# Fitting a nanobody to the helices of a DUF3813 protein

A helical surface that mixes greasy side chains with charged and polar ones poses a chemical problem: a binder must cover the hydrophobic groups without stranding polar groups away from water. The target here, a DUF3813 domain-containing protein from Bacillaceae, presented such a surface to a nanobody. All structures and binding outcomes below are predictions, with no affinity measurements behind them.

Target sequence: MPYHKDKQQAYQAAEQGYHHAIEVSKQLNASNSEYGVYYSHFMTENEKARQQIENALETASEHQHSQLKNYLNELEQLQNQFPKP

Starting nanobody: QLQLVESGGGLVQAGGSMRLSCAASGTSDILYMGWHRQAPGKQRELVAKIIIGIPQYDDSVKGRFTISRDNTKNTVYLQMNSLKVEDTAVYYCAATTYQPIGTVYWGQGTQVTVSS

This is the structural model for those sequences.
Amino acid sequence: MPYHKDKQQAYQAAEQGYHHAIEVSKQLNASNSEYGVYYSHFMTENEKARQQIENALETASEHQHSQLKNYLNELEQLQNQFPKP
Amino acid sequence: QLQLVESGGGLVQAGGSMRLSCAASGTSDILYMGWHRQAPGKQRELVAKIIIGIPQYDDSVKGRFTISRDNTKNTVYLQMNSLKVEDTAVYYCAATTYQPIGTVYWGQGTQVTVSS
């Protein structure tokens, strides 16, 4: 298996993780009696996405590196919007 | 892209009530919505915002104004009670998106005039 194929898979996993964390965050509603459960799930998926992005950064091109850093910043900003249960 | 259309402004006597509405349309998912106001000669200031069902208010309007959001219609409302002459301003709807996070979209504004 070529190294380039593994690099592309790492980048794609990071993008999928980023988008998935965003989708999970859309389920958060402070009026929901189970907010704490949804918040914990979001935090878990957000951390998974961060780890996938950090893994992809190890093999990223300069263009990909910039995009991945932006994803990390966006996930941090998103996480900061939501109160802890 | 996100477009915001305000409605509900006008003239009202002090002590009266008024409800503003803002409907959002477009392809972007909305993180939070809110209202800012700009009085003549002053800078635009936050009045209220609501994120995931949690309202936040400027101290000058607490207890008098109520923000609410209908997520199914992407519409935010501002119920303004016990209005004062000092509340006279152009009121702007604002919304931010999830992607890109923090991008702020503004409505064109609606005039609220409170007469004594």

All three binding loops met the target in the starting model, which served as the first lead. CDR1 reached target Lys26, Gln81 and Phe82, CDR2 lay around target Leu28, Tyr35 and Phe82, and CDR3 spanned the helices carrying target Ile22 and Leu78. Every mutation below was in the nanobody.

## CDR2 and CDR3 across the helical face

The first design combined Ile52 to Ala in CDR2 with Ile101 to Val in CDR3. Ile52 had rested against target Leu28, Ala30, Tyr35 and Phe82, sharing a backbone hydrogen bond with Ala30, while Ile101 had touched target Glu74 and Leu78. The variant was predicted to bind better and became the current lead, carrying both mutations forward.

Ala52 kept only target Leu28 and Phe82, and Val101 added target Gln77. Elsewhere, binder Leu31, Ile51 and Ile54 gained target Leu78, Phe82 and Tyr35, respectively. Smaller side chains may have let the loops settle closer, though neither mutation could be credited alone.

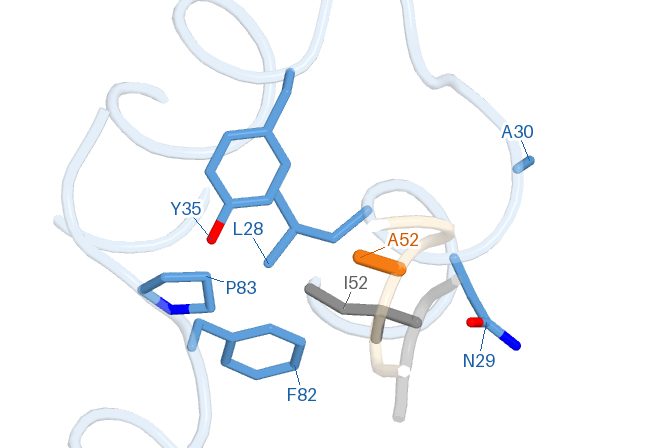
Ile52 to Ala, with the old side chain gray, the new one orange and target residues, including Leu28, Tyr35 and Phe82, blue. Dashes in these pictures mark polar contacts in a single prediction; a bond that most other predictions lack is treated as absent in the text.

The next design paired Ala52 to Arg with Tyr98 to Ile. Ala52 had touched target Leu28 and Phe82, and Tyr98 in CDR3 had lain across target Ile22, Ser25, Lys26 and Leu78. Per the model, the pair severely impaired recognition, leaving no reliable binding arrangement. A long cation among hydrophobic groups, the loss of a broad ring, or both could have been responsible.

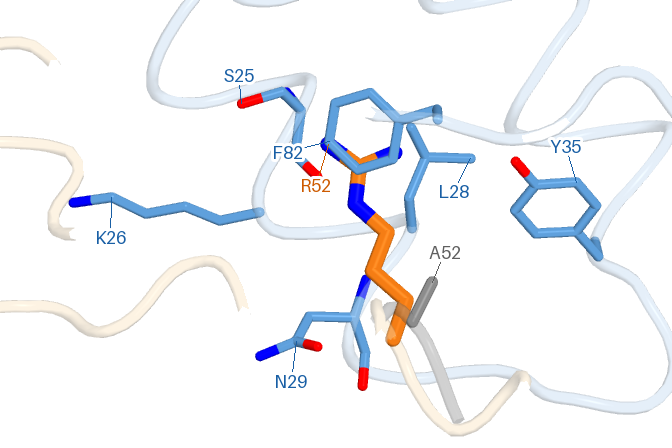
Ala52 to Arg, overlaid on the earlier pose, near target Leu28, Tyr35 and Phe82.

Gly102 to Asp changed a CDR3 residue that had only grazed target Gln77. The mutant was expected to bind far less avidly than the current lead and could not be placed with confidence. The new carboxylate may have been repelled by nearby target Glu74.

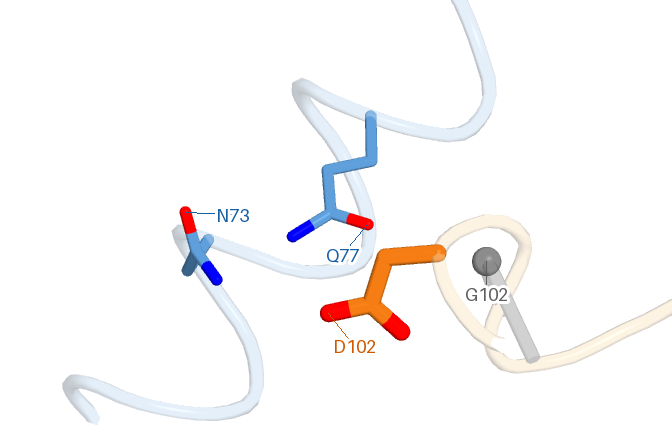
Gly102 to Asp, overlaid on the earlier pose, beside target Asn73 and Gln77.

Tyr98 to His changed the ring that had covered target Ile22, Ser25, Lys26 and Leu78. This variant was predicted to bind worse. His98 retained only target Ser25 and Lys26, although binder Ile51 gained target Pro83 and binder Gln99 hydrogen-bonded to target Tyr18. The smaller, more polar ring probably gave up useful hydrophobic contact.

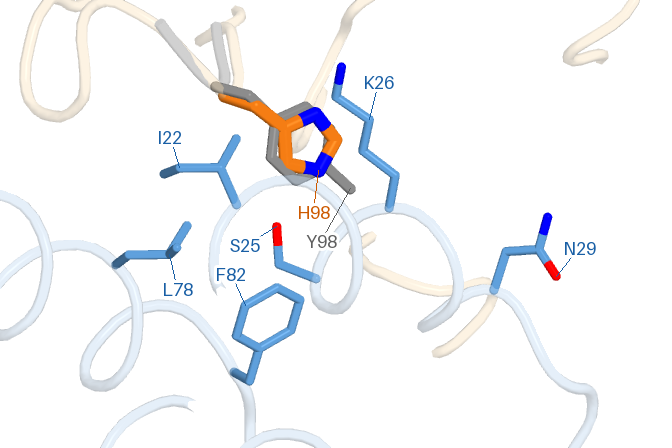
Tyr98 to His among target Ile22, Ser25, Lys26 and Leu78.

Ala52 to Gly removed the methyl group beside target Leu28 and Phe82. In the model, this greatly weakened recognition, and no dependable complex emerged. The methyl may have filled a small hollow, and glycine may also have made the loop too flexible.

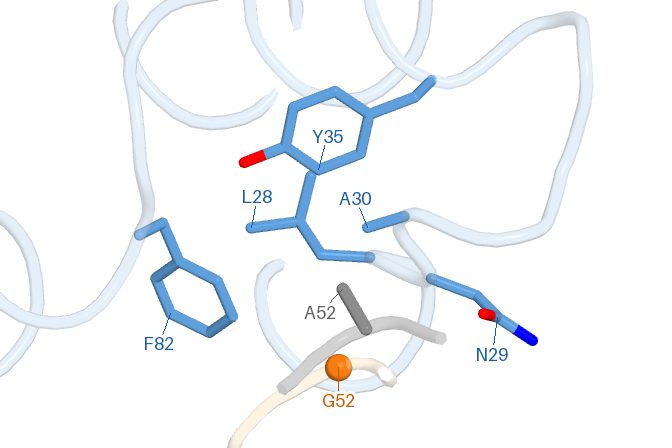
Ala52 to Gly near target Leu28 and Phe82.

Ala52 to Trp came together with Gln99 to Phe. Ala52 had contacted target Leu28 and Phe82, while Gln99 in CDR3 had hydrogen-bonded to target His19 and leaned on target Ile22. The mutant was expected to bind much less avidly than the current lead, and its placement was uncertain. Crowding by the indole and loss of the hydrogen bond were both plausible causes.

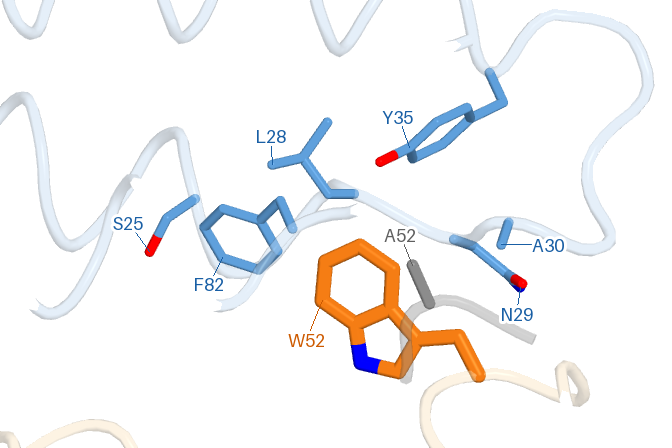
Ala52 to Trp near target Leu28, Tyr35 and Phe82.

## Around target Phe82 and Lys26

Another design joined Leu31 to Ile in CDR1 with Ile51 to Tyr in CDR2. Both original residues had pressed against target Gln81 and Phe82, and Leu31 had also reached target Leu78. Predicted binding was far worse, with no convincing bound structure. Altered branching at position 31 or added bulk at 51 might have spoiled a close fit.

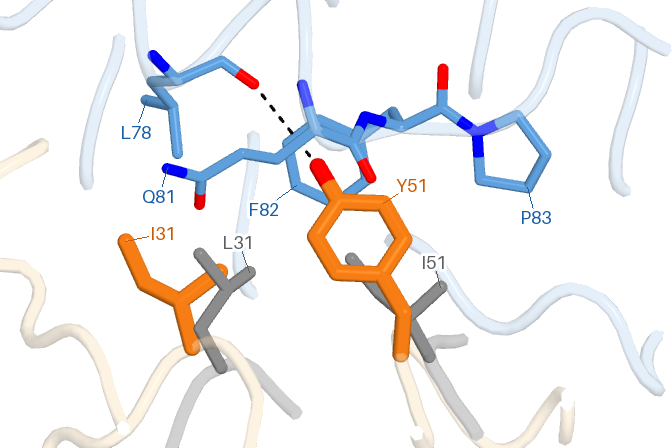
Leu31 to Ile and Ile51 to Tyr beside target Leu78, Gln81 and Phe82.

Tyr98 to Gln put a flexible amide where the ring had met target Ile22, Ser25, Lys26 and Leu78. Per the model, it sharply impaired recognition. Unlike histidine, glutamine supported no well-defined complex, which suggested that a flat ring mattered more here than hydrogen-bonding ability alone.

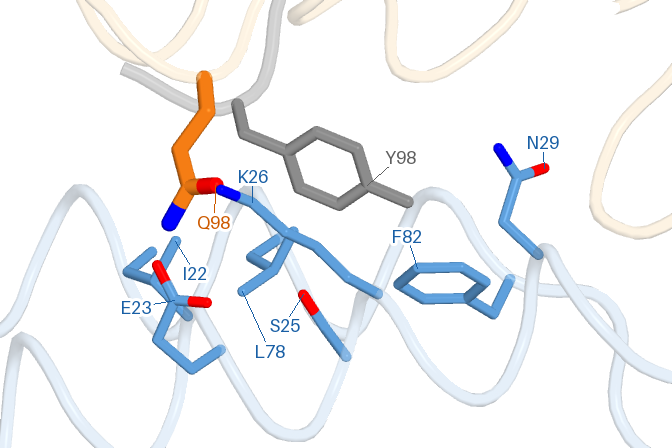
Tyr98 to Gln, overlaid on the earlier pose, among target Ile22, Lys26 and Leu78.

Asp29 to Ala altered the CDR1 residue that had lain against target Lys26 in a salt bridge. The mutant was expected to bind far less avidly than the current lead, and no trustworthy arrangement was found. The charge pair, which alanine cannot form, probably helped to anchor the loop.

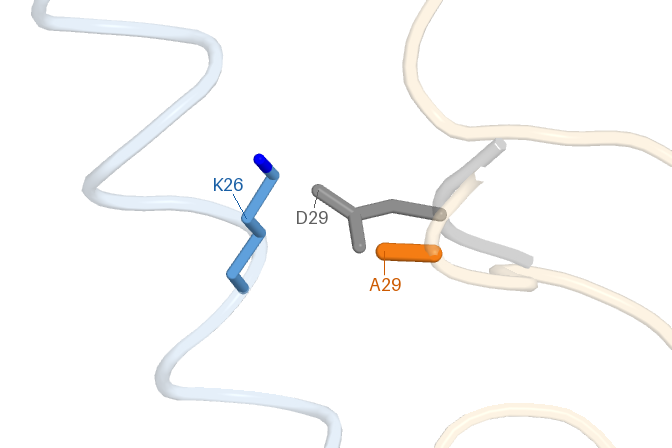
Asp29 to Ala, overlaid on the earlier pose, opposite target Lys26.

## CDR3 near target Glu74, and the neighboring contacts

Gly102 to Ser added a small hydroxyl-bearing side chain where glycine had brushed target Gln77. The variant was predicted to bind far better and became the current lead.

Ser102 hydrogen-bonded to target Glu74 through both backbone and side chain. The backbone of binder Val101 also bonded to that glutamate, and binder Lys49 bonded to target Gln81, while Ala52 lost touch with target Leu28. A carboxylate can accept several hydrogen bonds, so this cluster of donors probably suited a site where aspartate had offered a like charge.

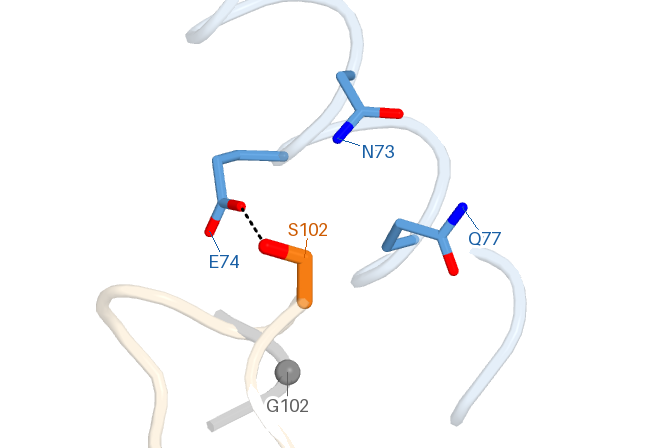
Gly102 to Ser beside target Asn73, Glu74 and Gln77.

With Ser102 in place, Tyr98 to Glu replaced a ring that now rested on target Ser25, Lys26 and Leu78. Modelled recognition fell steeply, and the complex was poorly defined. Any attraction to target Lys26 apparently could not repay losing the ring and bringing a charge near target Leu78.

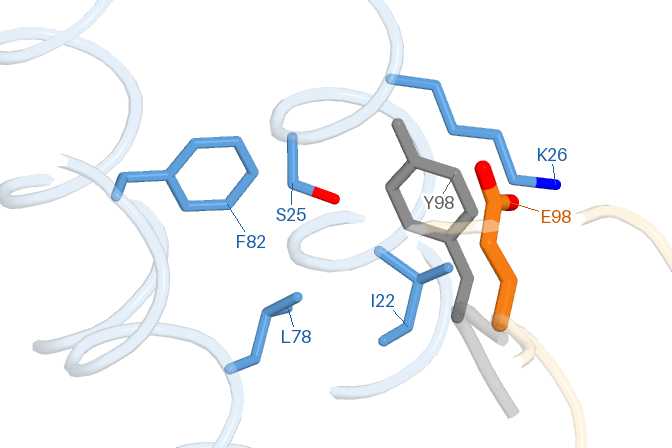
Tyr98 to Glu, overlaid on the earlier pose, among target Ser25, Lys26 and Leu78.

Leu31 to Tyr was combined with Ile51 to Val. Leu31 had touched target Leu78, and both residues had touched target Gln81 and Phe82. The mutant was expected to bind much less avidly than the current lead and had no reliable placement. Tyrosine may have been too large, or valine too short.

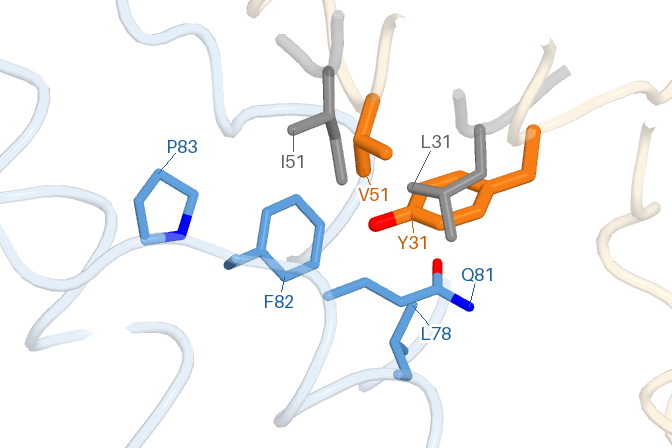
Leu31 to Tyr and Ile51 to Val near target Leu78, Gln81 and Phe82.

Ser102 to His exchanged the residue hydrogen-bonded to target Glu74 for one bearing an imidazole ring. The variant was predicted to bind worse. His102 leaned on target Gln77 instead, and binder Ala52 regained target Leu28. These contacts seemingly did not make up for the hydrogen bonds that the compact serine had formed.

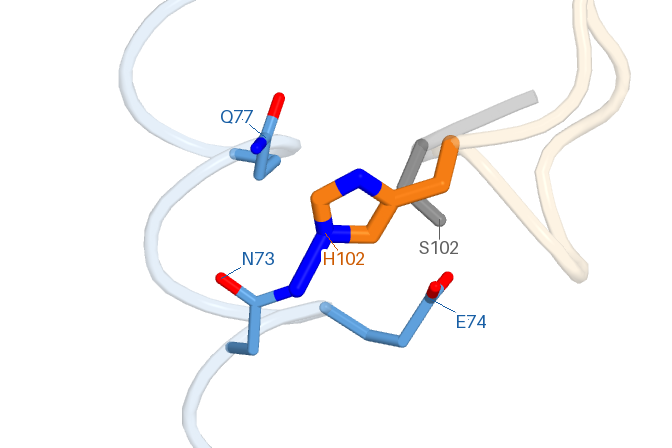
Ser102 to His beside target Glu74 and Gln77.

Tyr98 to Leu offered an aliphatic side chain in place of the ring on target Ser25, Lys26 and Leu78. Per the model, it badly impaired recognition, with no credible complex remaining. Hydrophobicity alone thus appeared insufficient, again pointing to the ring's shape and reach.

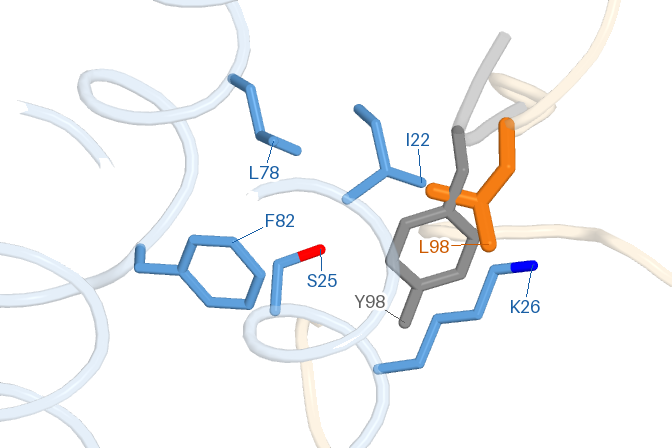
Tyr98 to Leu, overlaid on the earlier pose, among target Ser25, Lys26 and Leu78.

Leu31 to Tyr returned, this time with Ile51 to Thr, changing the pair that had covered target Leu78, Gln81 and Phe82. The mutant was expected to bind far less avidly than the current lead, and its position was unresolved. Tyr31 was a shared suspect in this design and the valine version, but it was never tested with Ile51 intact.

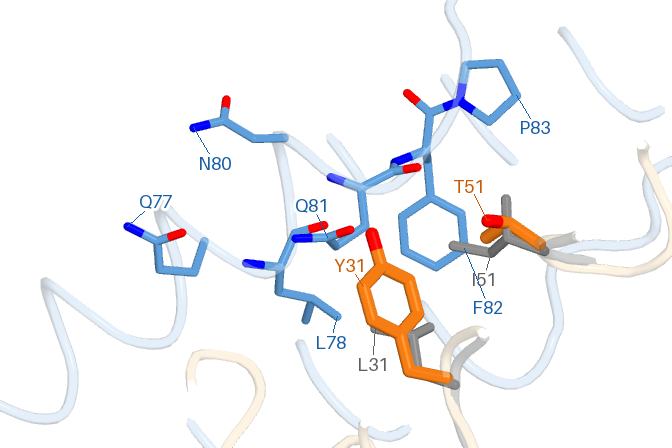
Leu31 to Tyr and Ile51 to Thr, overlaid on the earlier pose, near target Gln81 and Phe82.

Asp29 to Ser substituted a neutral hydroxyl for the carboxylate paired with target Lys26. Computed binding was far worse, and no clear arrangement emerged. Since serine fared much as alanine had, the position probably needed negative charge or aspartate's reach, beyond simple polarity.

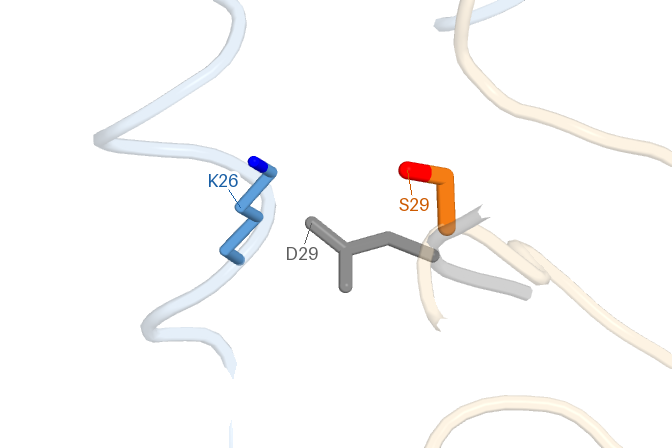
Asp29 to Ser, overlaid on the earlier pose, opposite target Lys26.

## Along the helix to target Gln81

Val101 to Tyr changed a residue that had sat against target Glu74, Gln77 and Leu78, with its backbone bonded to the glutamate. In the model, recognition was severely impaired and the nanobody could not be reliably positioned. A space that had accepted isoleucine and valine may have been too tight for tyrosine.

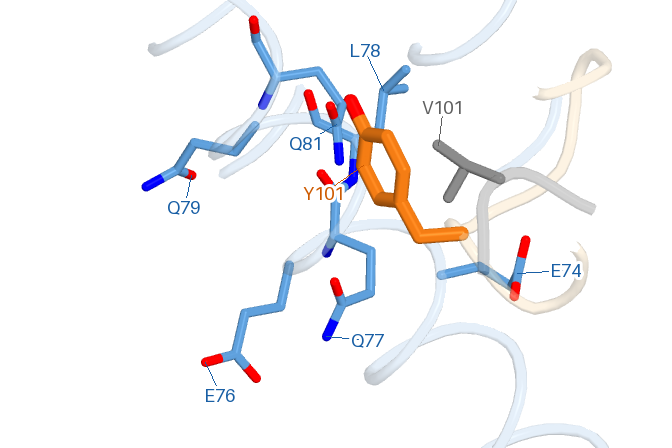
Val101 to Tyr, overlaid on the earlier pose, against target Glu74, Gln77 and Leu78.

Tyr32 to Trp enlarged a CDR1 ring that had rested on target Gln81. The mutant was expected to bind more avidly than the current lead and took its place. Trp32 formed a hydrogen bond to target Gln81, plausibly because the indole NH was well placed to meet the glutamine.

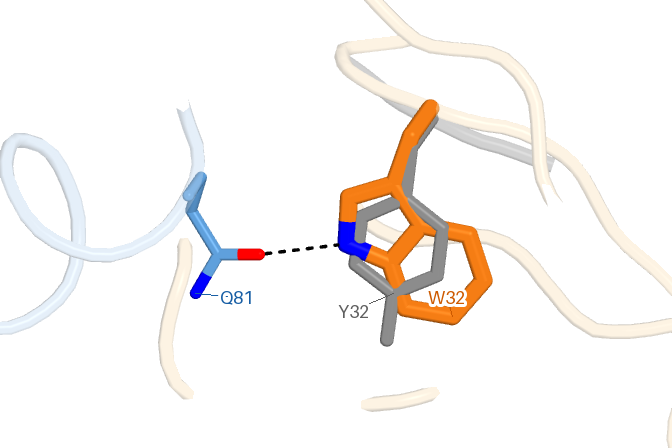
Tyr32 to Trp beside target Gln81.

Lys49 to Arg altered a CDR2 residue that by then made only glancing contact with target Gln81. The variant was predicted to bind about equally well, so Lys49 stayed. Arg49 hydrogen-bonded to both the backbone and the side chain of target Gln81, and the contacts did not explain why this brought no gain.

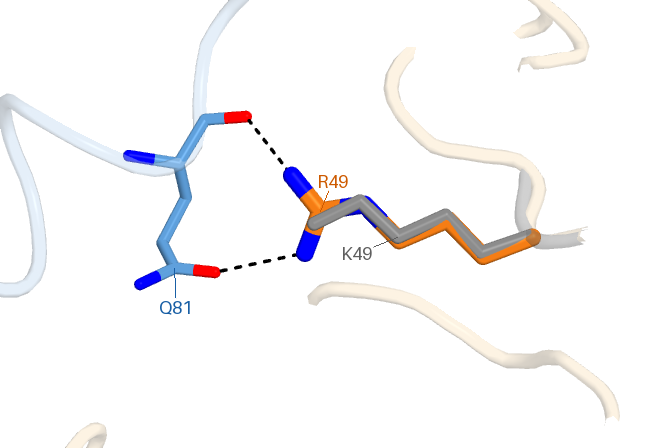
Lys49 to Arg beside target Gln81.

## The interface as a whole

The best design carried Tyr32 to Trp, Ile52 to Ala, Ile101 to Val and Gly102 to Ser. It was predicted to bind far better than the start, with a confidently modelled interface.

Final nanobody: QLQLVESGGGLVQAGGSMRLSCAASGTSDILWMGWHRQAPGKQRELVAKIIAGIPQYDDSVKGRFTISRDNTKNTVYLQMNSLKVEDTAVYYCAATTYQPVSTVYWGQGTQVTVSS

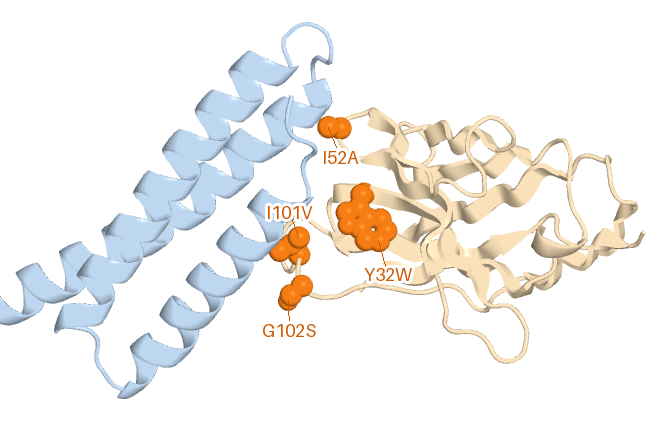
The final complex, with the target pale blue, the nanobody pale orange and side chains that differ from the start as orange spheres.

The predictions favored a closely fitted hydrophobic center. Binder Leu31 and Ile51 covered target Gln81 and Phe82, Ile54 met target Tyr35 and Pro83, and a small Ala52 ended up against target Asn29 and Tyr35. Position 98 favored tyrosine, which in the final model lay over target Ile22, Ser25 and Lys26 and hydrogen-bonded to target Asn29.

Around that center, they favored matched polar partners: an acid at binder position 29 for target Lys26, tryptophan at 32 for target Gln81, and compact Val101 and Ser102 donating hydrogen bonds to target Glu74. They disfavored neutralizing Asp29, replacing the ring at 98, glycine at 52, tyrosine at 101, and aspartate or histidine at 102. Very large residues at 52 and changes at 31 and 51 also fared poorly, although that evidence came only from paired mutations.